User: What chemical problem does this site on Mediator of RNA polymerase II transcription subunit 31, from Archosauria, pose for a nanobody?

Target: METDDTGNRLRFQLELEFVQCLANPNYLNFLAQRGYFKDKAFVNYLKYLLYWKEPEYAKYLKYPQCLHMLELLQYEHFRKELVNAQCAKFIDEQQILHWQHYSRKRMRLQQALAEQQQQNNTSVK

Starting nanobody: QVQLVESGGGLVQAGGSLRLSCAASGYTSSIFAMGWFRQAPGKEREGVAAMLLFIGFTLYADSVKGRFTISRDKGKNTVYLQMDSLKPEDTATYYCAARMLIGGKPEYDHWGQGTQVTVSS

Here is the predicted structure of the unmutated complex.
Amino acid sequence: METDDTGNRLRFQLELEFVQCLANPNYLNFLAQRGYFKDKAFVNYLKYLLYWKEPEYAKYLKYPQCLHMLELLQYEHFRKELVNAQCAKFIDEQQILHWQHYSRKRMRLQQALAEQQQQNNTSVK
Amino acid sequence: QVQLVESGGGLVQAGGSLRLSCAASGYTSSIFAMGWFRQAPGKEREGVAAMLLFIGFTLYADSVKGRFTISRDKGKNTVYLQMDSLKPEDTATYYCAARMLIGGKPEYDHWGQGTQVTVSS
Repeated sequence: METDDTGNRLRFQLELEFVQCLANPNYLNFLAQRGYFKDKAFVNYLKYLLYWKEPEYAKYLKYPQCLHMLELLQYEHFRKELVNAQCAKFIDEQQILHWQHYSRKRMRLQQALAEQQQQNNTSVK
Repeated sequence: QVQLVESGGGLVQAGGSLRLSCAASGYTSSIFAMGWFRQAPGKEREGVAAMLLFIGFTLYADSVKGRFTISRDKGKNTVYLQMDSLKPEDTATYYCAARMLIGGKPEYDHWGQGTQVTVSS
């Protein structure tokens, strides 16, 4: 890696900003509707960006979920589905449902611990 | 393999404007980014502006934000640098650079010969 090249620093920032935009489903829908995913050169560029999965690059990512989107973008079926705005809505809903599931799981665990505490107190009496 | 030719440099008074252009020729289908760099005598080369050609995504050095604009012709590998509100400290040799993608891997940067921009008071 050429660390002394000022051109590499500007390129690094440009690619860092762009690869993180891929975490946004509405941006992916925008790119799909403009036909960018039909351009073989652009698809090859997305393959090139997979180097951001390497730990020395991934550590700079503020939105690491962009790597999951980037992996999905390697599949033609996913790229074609992104033209449909409902695909972007579905991706957003999956993220929301994941957070809701985690919250419910923690709440149930807390309830189970509270019931165990109440059961023990009743038994002593 | 790829040739980059800069043009549009010259002498201009402070507060004035110049427009640089960079035309890429040769095996241009693999160019995915182009940018402008500058080097003043006795100083390190610095990045000025860059663009991802496929989508027009841009980045600027803080020192030129609001004064310089990178742009391109549709369907061509030609980029421009519109330089407004020029200052004497913008005096430098300006270089065009391109990044290429071959076989899914990046190549080394390709550089033009440079064009001189001189801003006088």

Advisor: The site is mostly helical and mixes leucines and aromatic rings with charged side chains. A binder has to cover greasy surface without stranding charges away from water. Every structure and binding outcome here is computed, not measured. Numbering is sequential along each chain, not an antibody scheme.

User: The starting design is the baseline, and it has no reliable pose to read contacts from. Can a mutant with F54L and L59M, both in CDR2, out-bind it?

Advisor: No, it is predicted to fall short. It also lacks a reliable pose, so contacts offer no explanation.

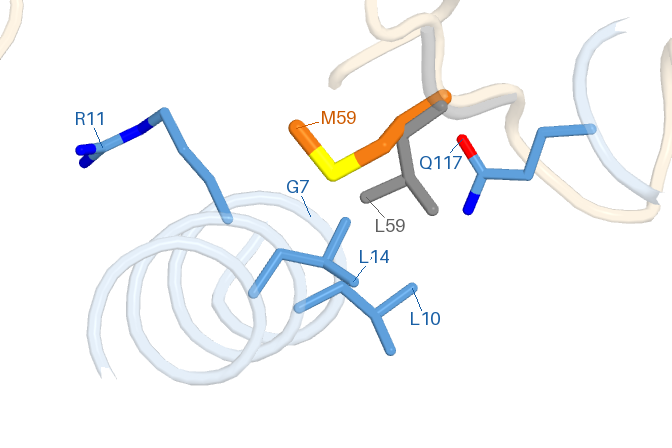
L59M near target L10, R11 and L14, with the old binder laid onto the new pose; old side chains are gray, new ones orange and target residues blue. Only one of the repeated predictions is pictured each time, with dashes for its possible hydrogen bonds; the discussion ignores those that don't recur across predictions.

User: Does Y108V, at a CDR3 position with no known contacts, do anything to binding?

Advisor: Not really, it is predicted to be neutral. The placement remains uncertain, which says little about this tyrosine's role. The baseline stays.

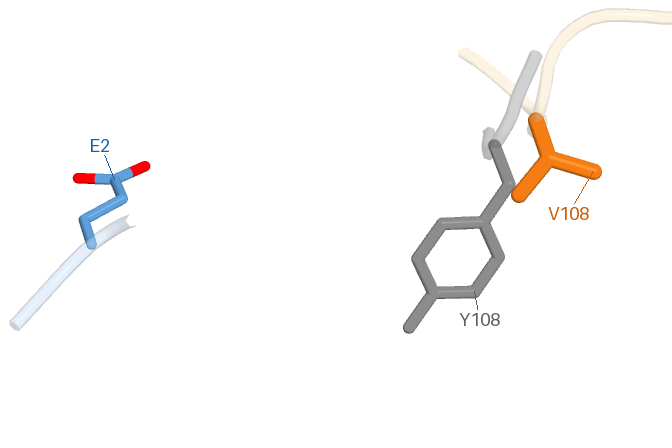
Y108V with target E2.

User: Are R99Q, L101T and D109S, three CDR3 edits with no known prior contacts, expected to increase affinity?

Advisor: Yes, an increase is expected, and all three enter the baseline. A credible pose appears, with Q99 against target R11, T101 against target Y48, and S109 making no consistent contact. Removing an arginine near R11 may relieve repulsion, but the edits aren't separated.

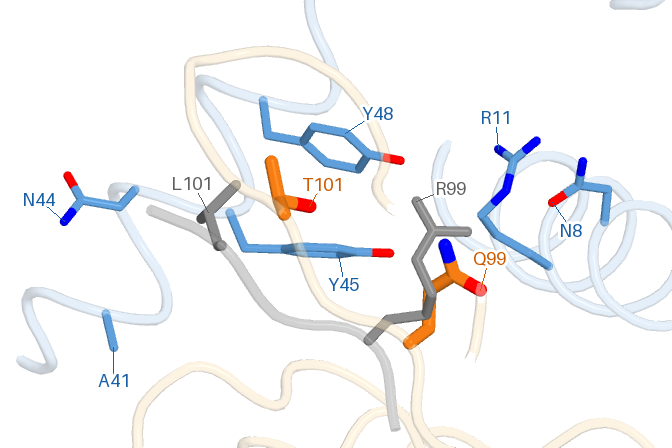
R99Q and L101T with target N8, R11, Y45 and Y48.

User: In CDR2, L52 rests against target L14, F18 and Y45. Is the L52S mutant a stronger binder?

Advisor: No, it is predicted to be far weaker, and the pose becomes unreliable. Serine is probably too small and polar to fill the space among these hydrophobic side chains.

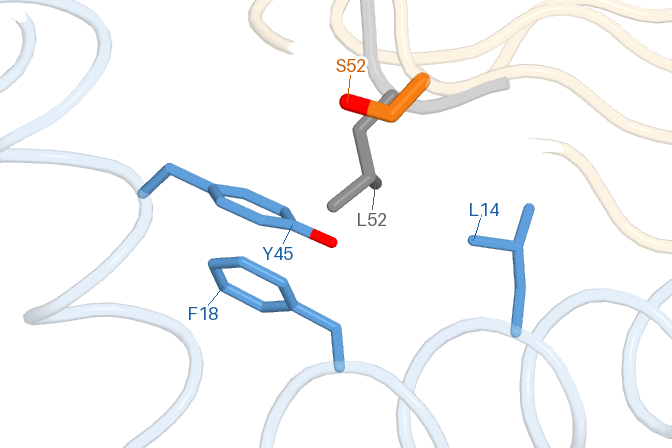
L52S with target L14, F18 and Y45.

User: Could L52E with I55M boost binding? L52 has those same partners, and I55, further along CDR2, meets target F18, Y36 and F42.

Advisor: No, the prediction is a large reduction, with no dependable pose. Burying glutamate in a greasy patch is likely costly, consistent with the serine result, though methionine may contribute.

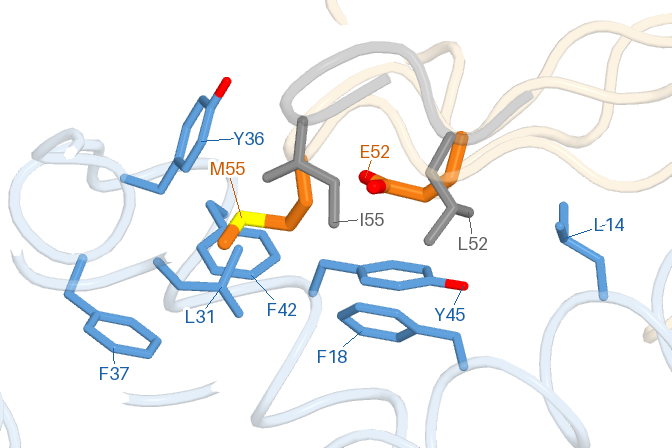
L52E and I55M laid onto the earlier design's pose, with target L14, F18, Y36, F42 and Y45.

User: A33 in CDR1 grazes target L14, A50 in CDR2 contacts target L10, and P106 in CDR3 contacts target Y48. Can a mutant with A33S, A50W and P106M out-bind the baseline?

Advisor: No, it falls far short in the prediction and cannot be placed with confidence. Tryptophan may overcrowd a space suited to alanine, but the added hydroxyl or the lost proline could also matter.

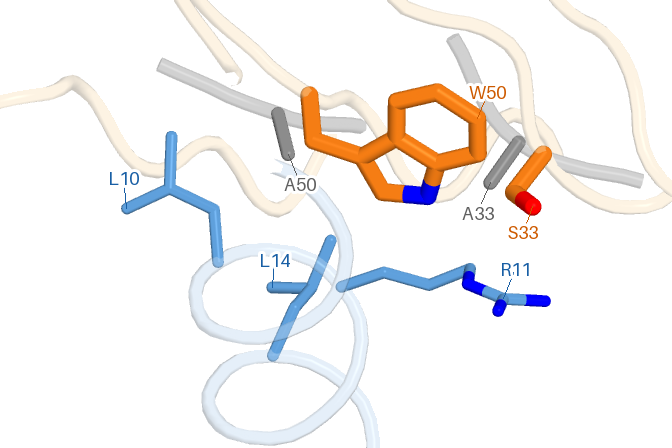
A50W and A33S with target L10, R11 and L14.

User: I55 meets target F18, Y36 and F42, while K105 in CDR3 has no regular partner. Do I55V and K105R do anything to binding?

Advisor: Yes, they strengthen predicted binding, and both are carried forward. V55 keeps those aromatic partners and adds target L31, while R105 brushes target N8. The shorter branched side chain may settle more snugly, though neither edit is tested alone.

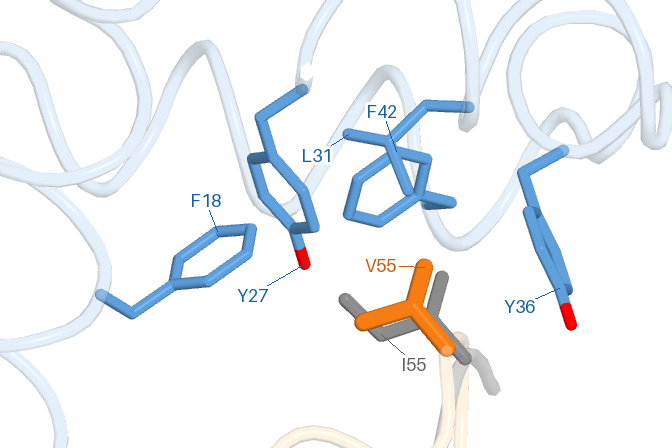
I55V with target F18, L31, Y36 and F42.

User: M100 in CDR3 makes no lasting contact with the target. Is M100K expected to increase affinity?

Advisor: No, no change is expected, and methionine stays. Lysine finds no partner either, so its charge is probably tolerated away from the interface.

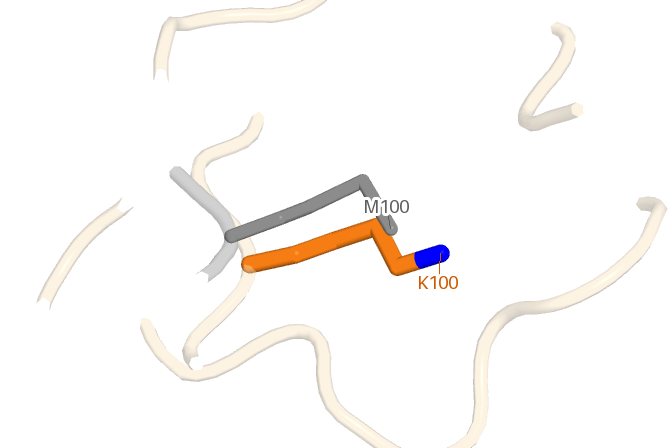
M100K, with no target residue near enough to draw.

User: F32 in CDR1 leans on target Y45. P106 contacts target R11 and Y48, with a backbone hydrogen bond to R11, and Y108 covers target G7 and L10. Is a mutant with F32R, P106A and Y108G a stronger binder?

Advisor: No, it is modelled as much weaker, and the pose shifts. R32 has no steady partner, A106 only skims R11 and Y48, and G108 skims target T3 and N8. Binder L52 trades target Y45 for L14, and binder R45 loses a backbone hydrogen bond to target T6. Removing these rings plausibly costs both contact surface and loop rigidity.

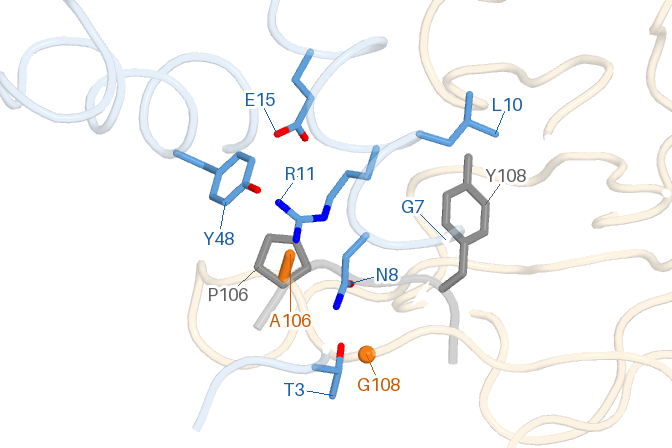
P106A and Y108G with target G7, L10, R11 and Y48.

User: Could Q99R, R105K and Y108P boost binding? Q99 lies against target R11, R105 brushes target N8, and Y108 covers target G7 and L10.

Advisor: No, predicted binding drops sharply. R99 hydrogen-bonds to N8 but presses its positive charge close to R11, while K105 and P108 lose touch with the target. Repulsion is a plausible cause, alongside the missing tyrosine.

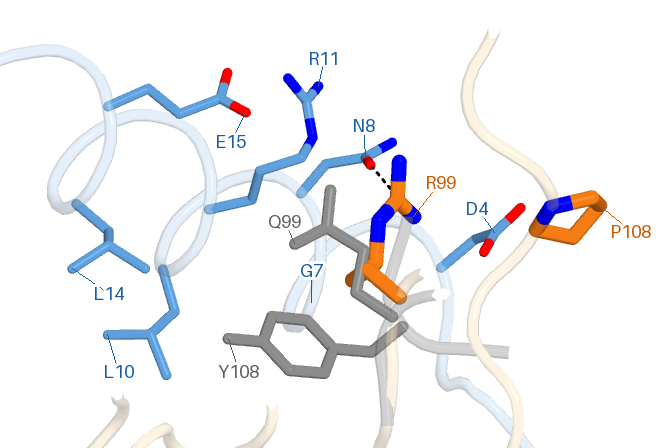
Q99R and Y108P with target G7, N8, L10 and R11.

User: F57 in CDR2 lies across target L14, E17, F18 and C21, and Y108 still covers target G7 and L10. Can the F57Y, Y108F mutant out-bind the baseline?

Advisor: No, it is predicted to fall far short, with no trustworthy pose. One ring gains a hydroxyl and the other loses one. The hydroxyl at 57 may fit poorly in a largely nonpolar space, but either edit could be responsible.

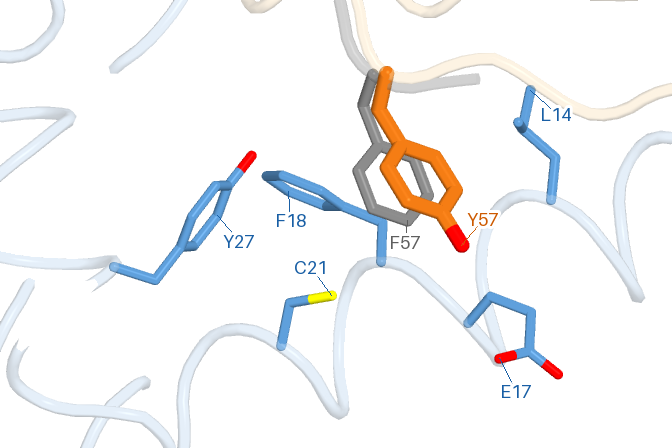
F57Y with target L14, E17, F18 and C21.

User: F54 sits against target A41, F42 and Y45, and E107 in CDR3 lightly touches target N8 and R11. Do F54L and E107V do anything to binding?

Advisor: Yes, they weaken it in the prediction. L54 keeps the same partners, V107 just reaches target D4, and binder L52 gains target L14. Leucine may match the aromatic neighbours less well, and losing a negative charge near R11 may also hurt.

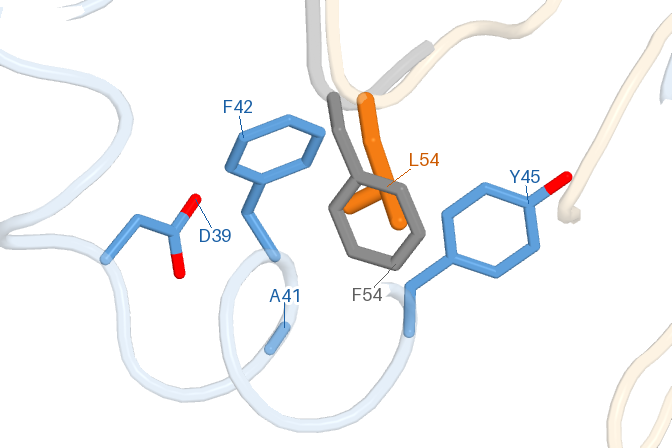
F54L with target A41, F42 and Y45.

User: T101 has no consistent target contact in the current baseline. Is T101L expected to increase affinity?

Advisor: Yes, an increase is expected, and the baseline takes it. The restored leucine reaches target Y45, probably giving that ring more nonpolar cover. This suggests the earlier CDR3 gain came from Q99 or S109 rather than threonine.

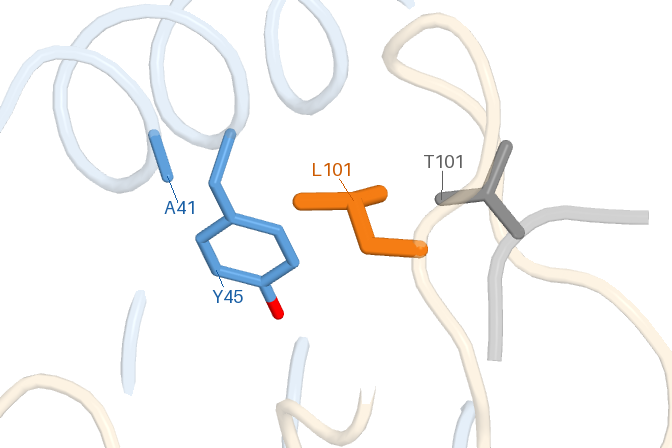
T101L with target A41 and Y45.

User: F54 meets target A41, F42 and Y45, and L59 runs along target Q13, L14 and E17. Is the F54H, L59Y mutant a stronger binder?

Advisor: No, it is computed to be far weaker. H54 hydrogen-bonds to target D39 and keeps A41 but leaves F42 and Y45, while Y59 adds target L10. Elsewhere on the binder, L52 gains target L14, V55 loses target F18, and R105 nears the like-charged target R11. The new contacts apparently fail to repay the lost aromatic packing.

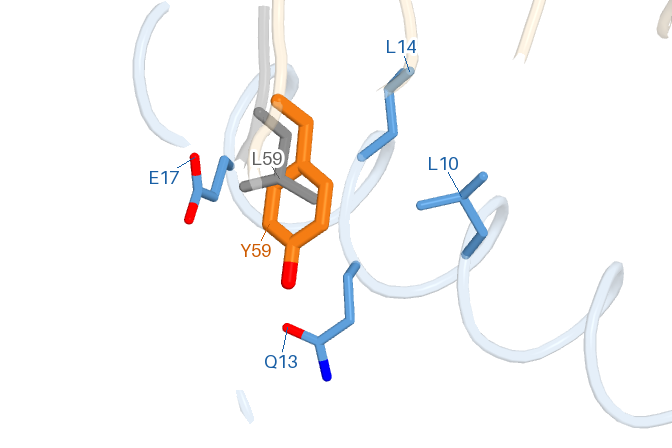
L59Y with target L10, Q13, L14 and E17.

User: Could F54I alone, replacing that ring beside target A41, F42 and Y45, boost binding?

Advisor: No, it is predicted to reduce binding greatly. I54 keeps those partners, but other binder residues rearrange. V55 loses target L31 and L59 loses target E17, while F32 gains target E15, L52 gains target L14, and V55 forms a backbone hydrogen bond to target Y36. Together with the leucine and histidine mutants, this suggests the position needs a flat, nonpolar ring.

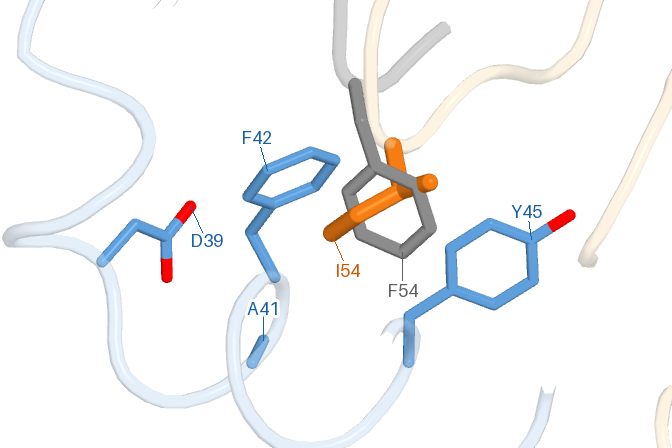
F54I with target A41, F42 and Y45.

User: Y108 now rests on target D4. Can the Y108P mutant out-bind the baseline?

Advisor: No, it falls short in the prediction. P108 has no steady contact, although binder L101 picks up target Y48. Proline probably lacks the reach of tyrosine and may constrain the loop. The earlier neutral valine result came without a reliable pose, so it is a weak guide here.

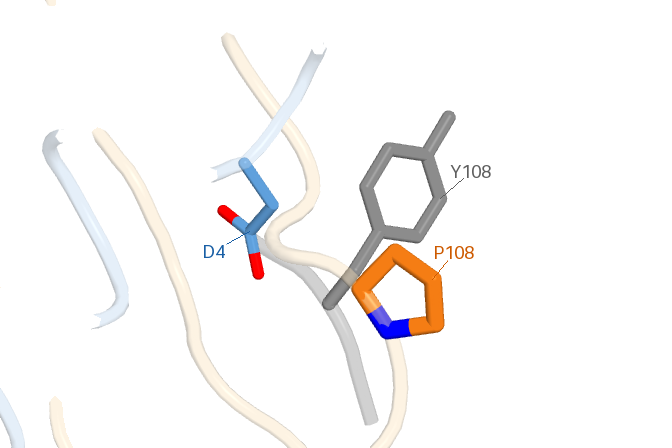
Y108P with target D4.

User: A33 only grazes target L14. Does A33L do anything to binding?

Advisor: Yes, it strengthens predicted binding and joins the baseline. L33 fits against target L14 and R11, probably filling space that alanine leaves empty, since the stem of arginine also offers nonpolar surface.

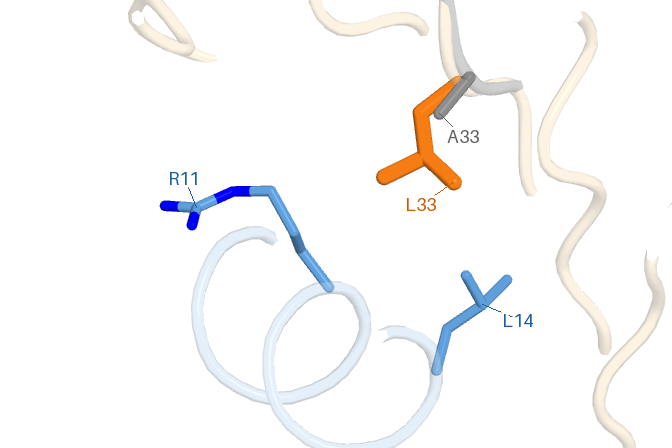
A33L with target R11 and L14.

User: Which design comes out best overall?

Advisor: That last mutant, which differs from the start by A33L, I55V, R99Q, K105R and D109S. Its predicted binding is far better, and its interface is modelled with confidence.

Final nanobody: QVQLVESGGGLVQAGGSLRLSCAASGYTSSIFLMGWFRQAPGKEREGVAAMLLFVGFTLYADSVKGRFTISRDKGKNTVYLQMDSLKPEDTATYYCAAQMLIGGRPEYSHWGQGTQVTVSS

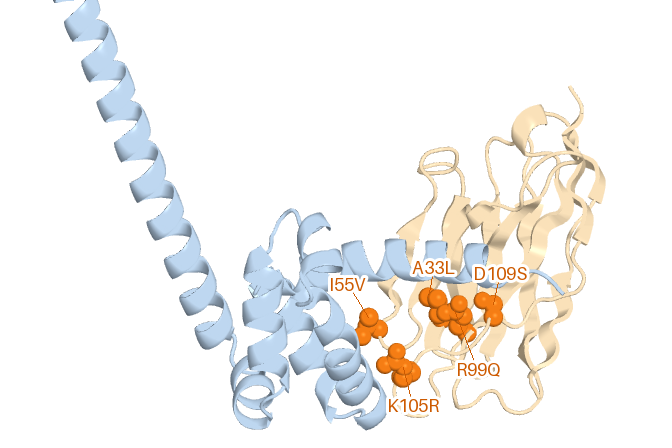
The final complex, with the target pale blue, the binder pale orange and side chains that differ from the start as orange spheres.

User: What does this target want from a binder?

Advisor: The predictions favor a hydrophobic CDR2, with binder L52, F54, V55, F57 and L59 covering the surface around target L14, F18, Y36, F42 and Y45. Single edits support leucine at 52 and phenylalanine at 54, as well as leucines at 33 and 101, which reach target L14 and Y45 respectively. Binder F32 also covers Y45, while framework F37 and the small A50 meet target L10.

At the polar edge, the predictions favor an uncharged Q99, which hydrogen-bonds to target N8 and R11. Binder P106 lies against target R11 and Y48, Y108 rests on target D4, and S109 hydrogen-bonds to D4.

They disfavor polar side chains at 52, giving up the phenylalanine at 54, and proline at 108. On weaker evidence from combined edits, they also disfavor bulk at 50, a hydroxyl at 57 and positive charge beside target R11.